Substitutions in a minibinder against 8-oxo-dGTP diphosphatase

Target, 8-oxo-dGTP diphosphatase: MPYTPILATLGYVLSPDGRSVLLIHRNARPDDPALGKYNGLGGKLEPHEDVAAGMRRELREEAGIEATRLILRGTISWPGFGKRGEDWFGFVFLIPEWTGTPLARNREGVLEWVALERVLRMELPMWPGDRHFLPLVFDDDPRPFHGVMPYSNGQPVSWSFTR

Starting minibinder: MDEILDRHFRRLNRRELREAARALQELADDDNAFEPDADGRLVYVSFRVGNHVFVFFIPGTATPRERRALARRLRRLVLRRLR

This is the structural model for those sequences.
């Protein structure tokens, strides 16, 4: 059987001074599997768009901004990440430059600027696996990372990557 | 479970597999190798072989013996690939 994950983008928008990250605090929907968590921006790819186009579309829809620079930082295979055990595959971007004024909220929750140091120390509720790839998003290494992070029952089982 | 863990080693060549086995032996001998994850439900151990980084999780309630046993189990998976 071929691997047929849900394809998604995941983007981390930097503040103009590069010291904060725009995250969504998912707090609007009581039935959200991620309720209460902070997450990067993004969503499922649609047919007929490439991953960069999909990332830009999600930023416009979720945050009201237009990315002027997108950096593909890496890819992550997430077998079993979905609440029903669905497999996900993500394309992970850093967005250091953009225009517009970020929305205060959207259908999923509230958009918040969070100090990068807090994000890297996991000083807020996030998916528990995030601490293991987030440093790779924000570090100075220009090479993309490629990794696999299986989940089971909402918890990571393992992580490995190359760069 | 072992199948999931074992798949992480699929891309290692024989030199890297030997290196992984040595790293896992050192972790099995180190009571301080495991670190708490962010929200405290899990602990994890990590190691590097070449350009590969590996991280493995177990429940935070796992005893020191159970933590060391994970490292030994991982080493057995690696050694099996060296056969």
């Amino acid at each position: 059987m071929p691997y047929t994950p849900i394809l998604a983008t995941l983007g981390y928008v930097l503040s103009p001074d590069g010291r904060s990250v725009l995250l969504i605090h998912r707090n609007a929907r009581p039935d959200d599997p991620a309720l209460g968590k902070y997450n990067g921006l993004g969503g499922k790819l649609e047919p007929h768009e490439d991953v960069a186009a999909g990332m830009r579309r999600e930023l416009r829809e979720e945050a009201g901004i237009e990315a002027t620079r997108l950096i593909l930082r890496g890819t992550i295979s997430w077998p079993g990440f979905g609440k029903r055990g669905e497999d996900w595959f993500g394309f992970v971007f850093l967005i250091p430059e953009w225009t517009g004024t970020p929305l205060a909220r959207n259908r999923e929750g509230v958009l918040e600027w969070v100090a990068l140091e807090r994000v890297l120390r996991m000083e807020l509720p996030m998916w528990p696996g995030d601490r293991h790839f987030l440093p790779l998003v924000f570090d100075d290494d220009p090479r993309p990372f490629h990794g696999v992070m299986p989940y089971s029952n909402g918890q990571p089982v393992s992580w490995s990557f190359t760069r | 479970m072992d199948e999931i863990l074992d798949r992480h080693f699929r891309r290692l060549n024989r030199r890297e597999l030997r290196e992984a086995a040595r790293a896992l032996q050192e972790l099995a001998d180190d009571d301080n190798a495991f670190e708490p994850d962010a929200d405290g439900r899990l602990v994890y151990v990590s190691f590097r072989v070449g350009n590969h980084v590996f991280v493995f999780f177990i429940p935070g309630t796992a005893t020191p013996r159970e933590r060391r046993a994970l490292a030994r189990r991982l080493r057995r998976l690696v050694l099996r690939r060296l056969r």

The site centred on the target's C-terminal strand. The binder's second strand paired with it, Val53, Val55 and Phe57 forming backbone hydrogen bonds to target Phe161, Trp159 and Val157, respectively. On one side, the binder's first helix set Ile4 against target Pro150 and His8 against Val148 and Ser158 to Ser160. On the other, a binder loop carrying Asp37 and Ala38 reached target Met122, Arg131 and His132. Throughout, residues numbered above 100 belong to the target and the rest to the binder. All structures and outcomes were computed, and none was measured in an experiment.

The starting sequence served as the first working design. Phenylalanine 56, which rested against target Ser158, was changed to arginine. In this variant, the predicted bond with the target was weaker than in the working design. Arg56 hydrogen-bonded to the Val157 backbone, but binder His8 lost its contacts with Ser158 and Trp159, suggesting that the aromatic ring had helped seat the helix.

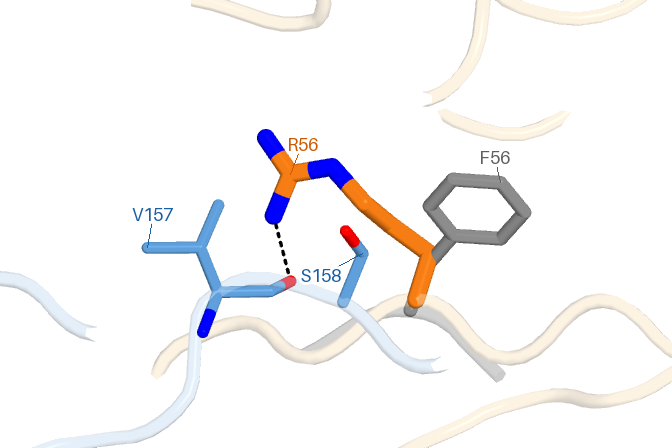
Phenylalanine 56 to arginine, with the old side chain in gray, the new one in orange, and target Val157 and Ser158 in blue. Only one of the repeated predictions is pictured each time, with dashes for its possible hydrogen bonds; the text counts only contacts that most of the models share.

Phenylalanine 57, which lay against target His132, Pro156, Val157 and Ser158, was changed to arginine. For binding, this was predicted to be strongly detrimental. Arg57 touched Pro156 and Val157 and bonded to the Pro156 backbone, but lost His132, Ser158 and the strand pairing with Val157. A flexible, charged chain probably filled this surface less well than a flat ring.

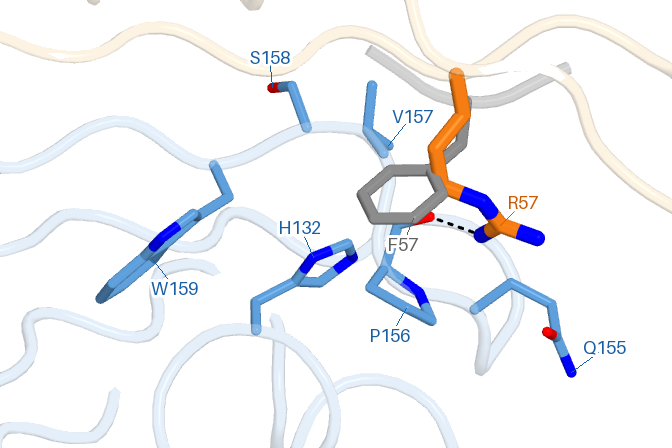
Phenylalanine 57 to arginine, beside target His132 and Gln155 to Trp159.

Serine 46, in the first strand and without a lasting target contact, was changed to arginine. Binding was expected to be on par with that of the working design. Arg46 likewise stayed off the target, which may explain the tolerance, and serine was retained.

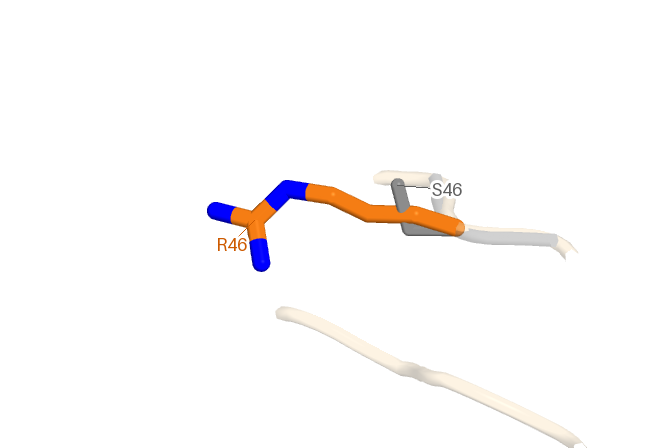
Serine 46 to arginine, with no target residue near enough to be drawn.

Arginine 11, in the first helix and with no consistent partner on the target, was changed to lysine. The modelled interaction was stronger than in the working design, and Lys11 was carried forward. It hydrogen-bonded to target Ser160, while binder Asn51 and His52 gained hydrogen bonds to Arg163 and Thr162. The compact amine may have suited the serine better than the broad guanidinium group did.

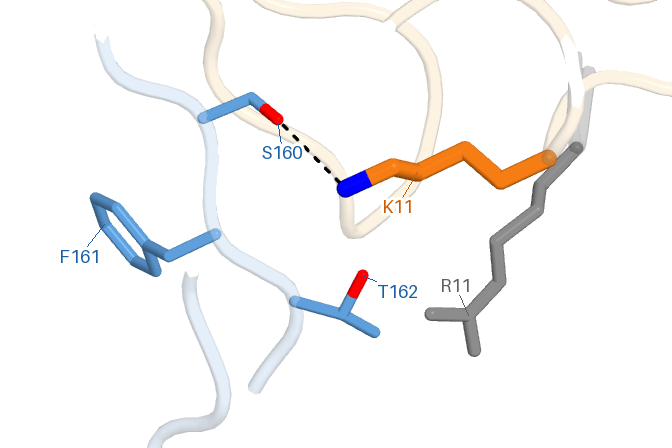
Arginine 11 to lysine, beside target Ser160, Phe161 and Thr162.

Isoleucine 4, the helix residue touching target Pro150, was changed to leucine. The computed effect on binding was strongly detrimental. Leu4 made no sustained contact with the target. Because the two residues are isomers, the loss probably reflected where the side chain branches.

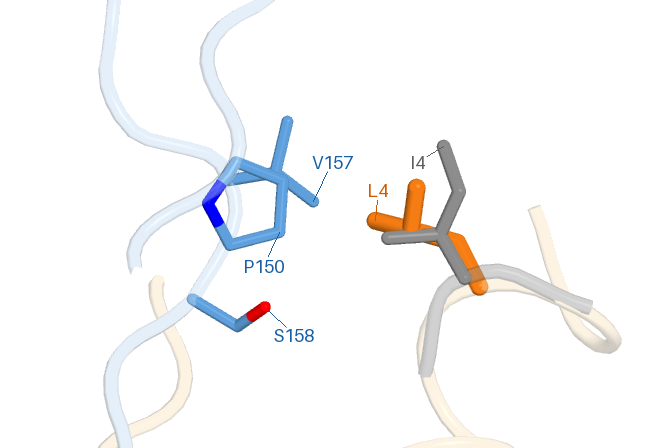
Isoleucine 4 to leucine, near target Pro150, Val157 and Ser158.

Proline 36 to serine was combined with phenylalanine 54 to tyrosine. The loop proline had grazed target Arg131, and the strand phenylalanine had covered Ser160. Binding was expected to be much weaker than the working design's. Tyr54 still covered Ser160, but Ser36 had no stable partner, and binder Lys11 and Ala38 lost Ser160 and Met122, respectively. A looser loop or the added hydroxyl could have been responsible.

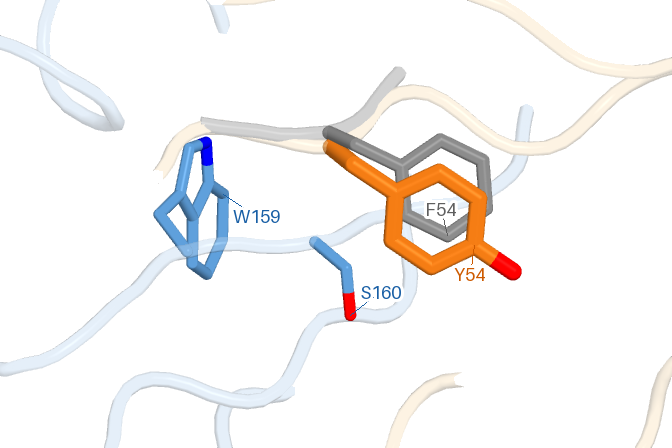
Phenylalanine 54 to tyrosine, beside target Trp159 and Ser160.

Valine 53, which paired with and leaned against target Phe161, was changed to isoleucine. In this variant, predicted binding was far weaker than in the working design. Ile53 kept both interactions, so the contacts did not explain the result; there may have been little room for an extra carbon.

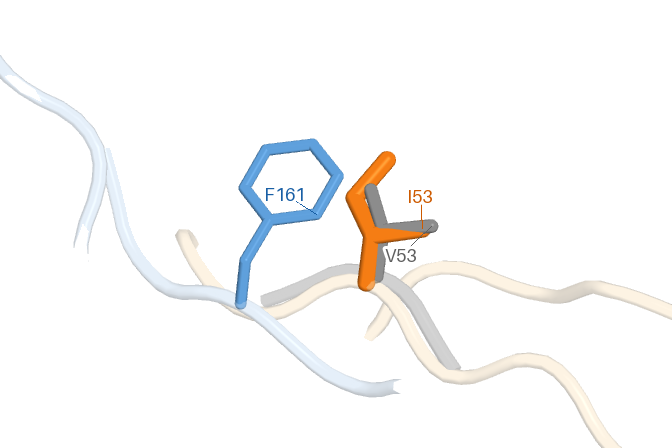
Valine 53 to isoleucine, beside target Phe161.

Proline 36, at the fringe of target Arg131, was changed to isoleucine. The substitution was predicted to be detrimental. Ile36 did not engage the target, Asp37 lost its salt bridge to Arg131 and its hydrogen bond to His132, and Ala38 left Met122. Proline's rigidity probably helped present its neighbours, which would also fit the variant containing Ser36.

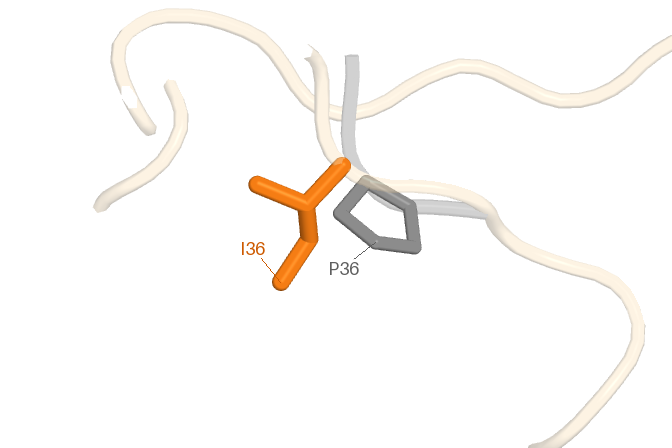
Proline 36 to isoleucine, with no target residue close enough to show.

Isoleucine 4, against target Pro150, was next changed to methionine. Binding was expected to be weaker than the working design's. Met4 touched both Pro150 and Val157, so lost contacts were not the explanation. Together with the leucine result, this suggested a preference for isoleucine's beta-branched shape.

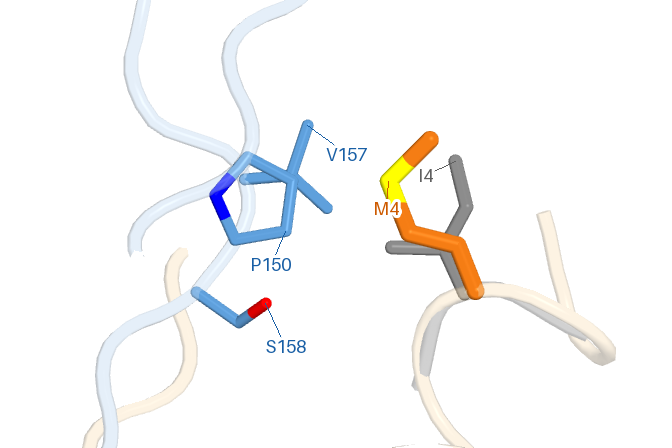
Isoleucine 4 to methionine, near target Pro150, Val157 and Ser158.

Lysine 11 to glycine was combined with valine 53 to aspartate, replacing partners of target Ser160 and Phe161. The modelled interaction was much weaker than in the working design. Asp53 stayed paired with Phe161, but the hydrogen bonds that had arrived with Lys11 disappeared. Glycine may have destabilized the helix, and a carboxylate probably suited the aromatic ring poorly, but the two effects could not be separated.

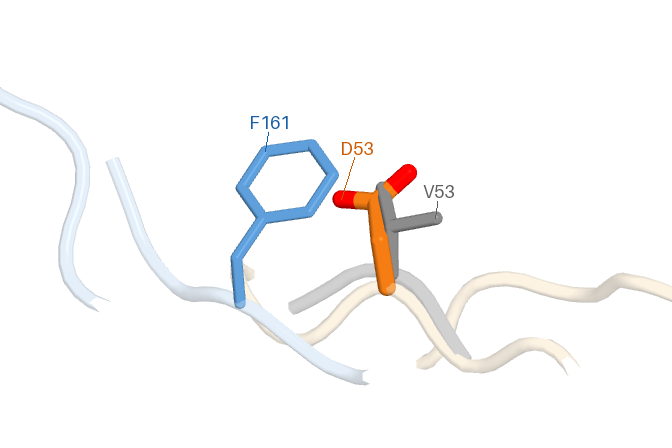
Valine 53 to aspartate, beside target Phe161.

Lysine 11, hydrogen-bonded to target Ser160, was changed to asparagine. For predicted binding, this was detrimental. Asn11 lost that bond, and binder His52 lost its hydrogen bond to Thr162. Although polar, asparagine was probably too short to span the gap.

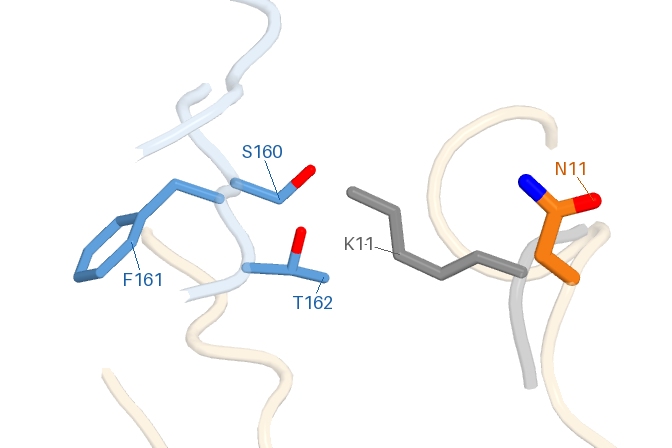
Lysine 11 to asparagine, near target Ser160, Phe161 and Thr162.

Leucine 27 to methionine was combined with alanine 38 to proline. Leu27, in the second helix, had no regular target contact, whereas Ala38 touched Met122. Binding was expected to be stronger than the working design's, and both substitutions were carried forward. Met27 remained outside the interface, while Pro38 nestled against Arg121, Met122 and Arg131, and Asp39 also reached Met122. Proline plausibly stiffened the loop and added nonpolar surface, although neither substitution was tested alone.

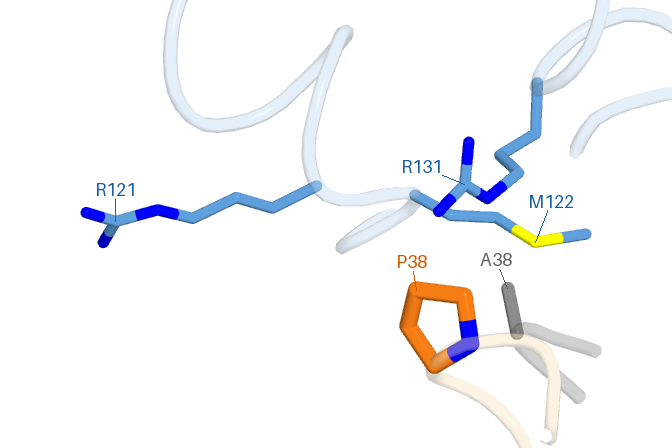
Alanine 38 to proline, beside target Arg121, Met122 and Arg131.

Leucine 5 to aspartate was combined with histidine 52 to serine. Leu5 had brushed target Val157 and Ser158, and His52 had rested on Thr162. In this variant, the computed bond with the target was far weaker than in the working design. Asp5 held no contact, Ser52 only skimmed Phe161 and Thr162, Ile4 lost Pro150, and His8 lost packing against Ser158 and Trp159. The charge may have shifted the helix, or serine may have been too small to cover Thr162.

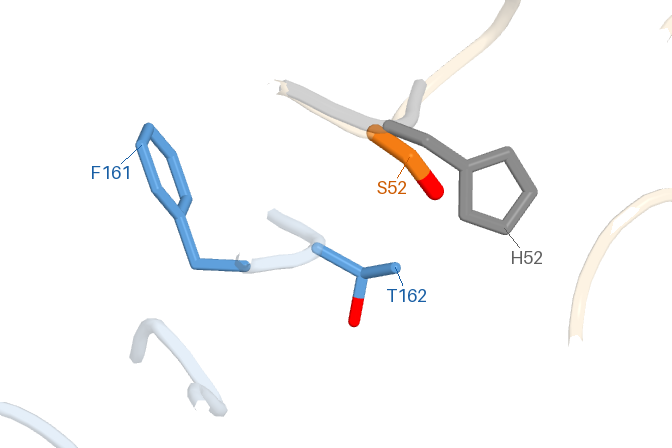
Histidine 52 to serine, near target Phe161 and Thr162.

Histidine 52, in the second strand against target Thr162, was changed to valine. The substitution was predicted to be beneficial and joined the working design. Val52 kept the Thr162 contact and binder Asn51 lost its own, so the contacts did not account for the gain. Valine favors strand conformations and may have steadied the pairing.

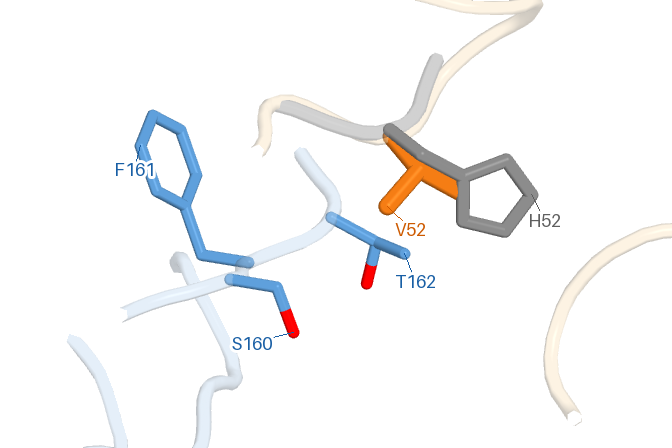
Histidine 52 to valine, near target Ser160, Phe161 and Thr162.

Phenylalanine 57, now touching target His132 and Pro156 to Trp159, was changed to valine. Binding was expected to be much weaker than the working design's. Val57 kept only the backbone bond to Val157. Binder Tyr44 gained Arg131, but Asp37 lost its hydrogen bond to His132, and Pro38 left Arg121 and Met122. Strand pairing apparently could not compensate for the missing ring.

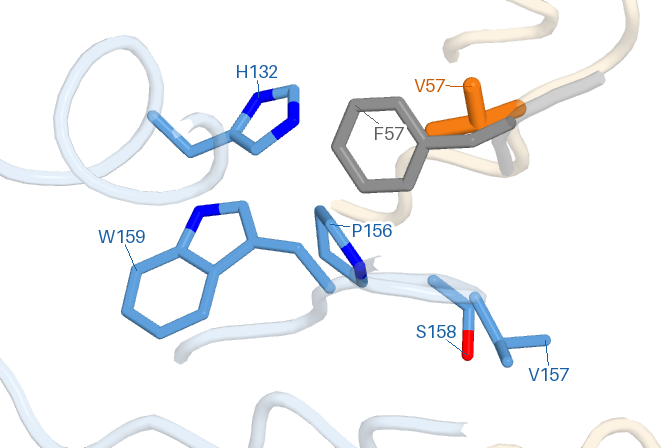
Phenylalanine 57 to valine, near target His132 and Pro156 to Trp159.

Aspartate 39, in the loop against target Met122, was changed to histidine. The modelled interaction was far weaker than in the working design. His39 contacted Met122 and Leu124 and hydrogen-bonded to their backbones, but Asp37 lost its bond to His132, and Pro38 lost Arg121 and Met122. The new contacts seemed to draw the loop out of position.

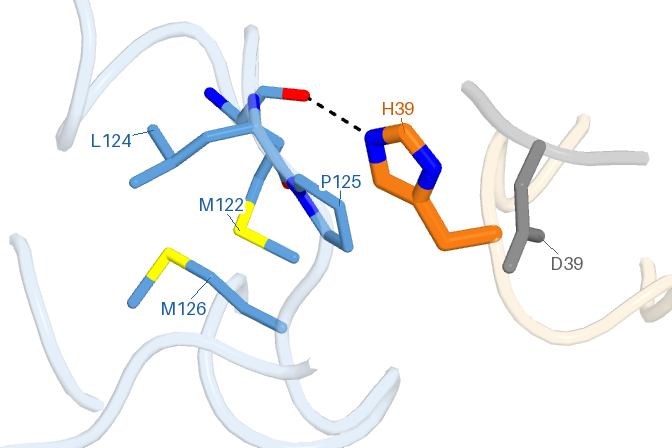
Aspartate 39 to histidine, with the old binder overlaid on the new pose, near target Met122 and Leu124 to Met126.

Aspartate 39, still against target Met122, was then changed to glutamate. For binding, this was computed to be strongly detrimental. Glu39 made only glancing contact with Leu124 to Met126. Binder Asp37 and Lys11 lost their hydrogen bonds to His132 and Ser160, and Pro38 lost Arg121. With the charge unchanged, greater size was the likely problem, as it may have been for histidine.

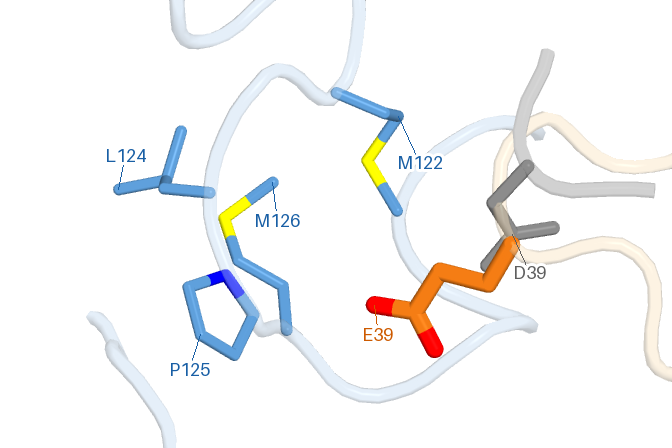
Aspartate 39 to glutamate, near target Met122 and Leu124 to Met126.

Phenylalanine 57, spanning target His132 and Pro156 to Trp159, was changed to serine. Binding was expected to be much weaker than the working design's. Ser57 scarcely reached Val157, and the loop lost the same contacts as with Val57. Charged, small nonpolar and small polar replacements had all fared poorly, suggesting that the ring's bulk and shape mattered.

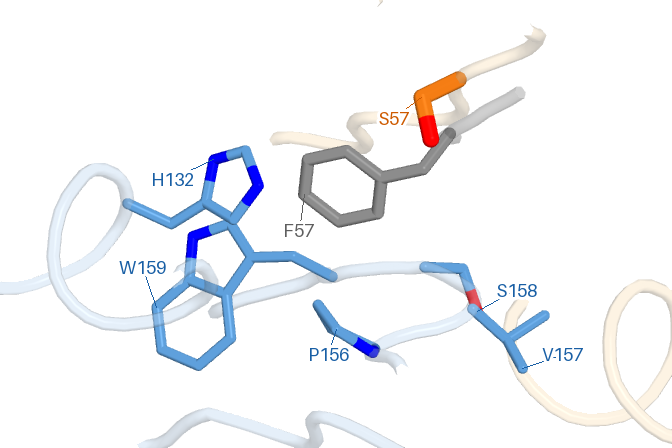
Phenylalanine 57 to serine, near target His132 and Pro156 to Trp159.

The best design combined arginine 11 to lysine, leucine 27 to methionine, alanine 38 to proline and histidine 52 to valine. It was predicted to bind far better than the starting design, and its interface was modelled with confidence.

Final minibinder: MDEILDRHFRKLNRRELREAARALQEMADDDNAFEPDPDGRLVYVSFRVGNVVFVFFIPGTATPRERRALARRLRRLVLRRLR

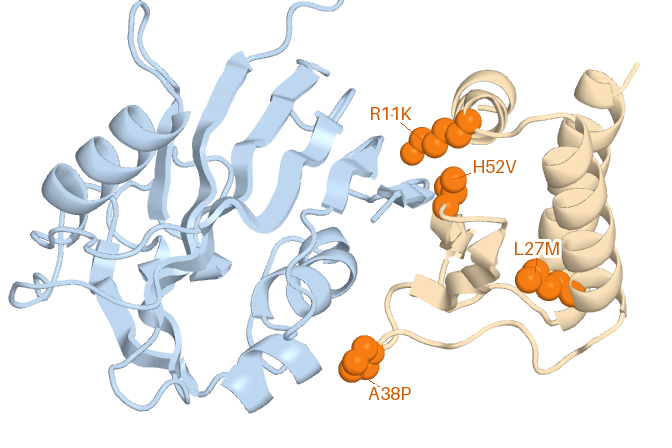
The whole final complex, with the target in pale blue, the binder in pale orange and the side chains that differ from the start as orange spheres.

Overall, the predictions favored a nonpolar binder strand paired with target Val157 to Phe161, with valines at 52 and 53 facing Thr162 and Phe161, and phenylalanine at 56 and especially at 57, where the ring bridged His132 and the target strand. In the helix, they favored isoleucine at 4 against Pro150 and lysine at 11 reaching Ser160. Binder His8 and Val55 also sat in the interface but were never varied. In the loop, they favored prolines at 36 and 38 and a short aspartate at 39, with Asp37 held against Arg131 and His132. The predictions argued against replacing the rings at 56 and 57, against seemingly conservative substitutions at 4, 39 and 53, and against new hydrogen bonds that came at the expense of existing packing.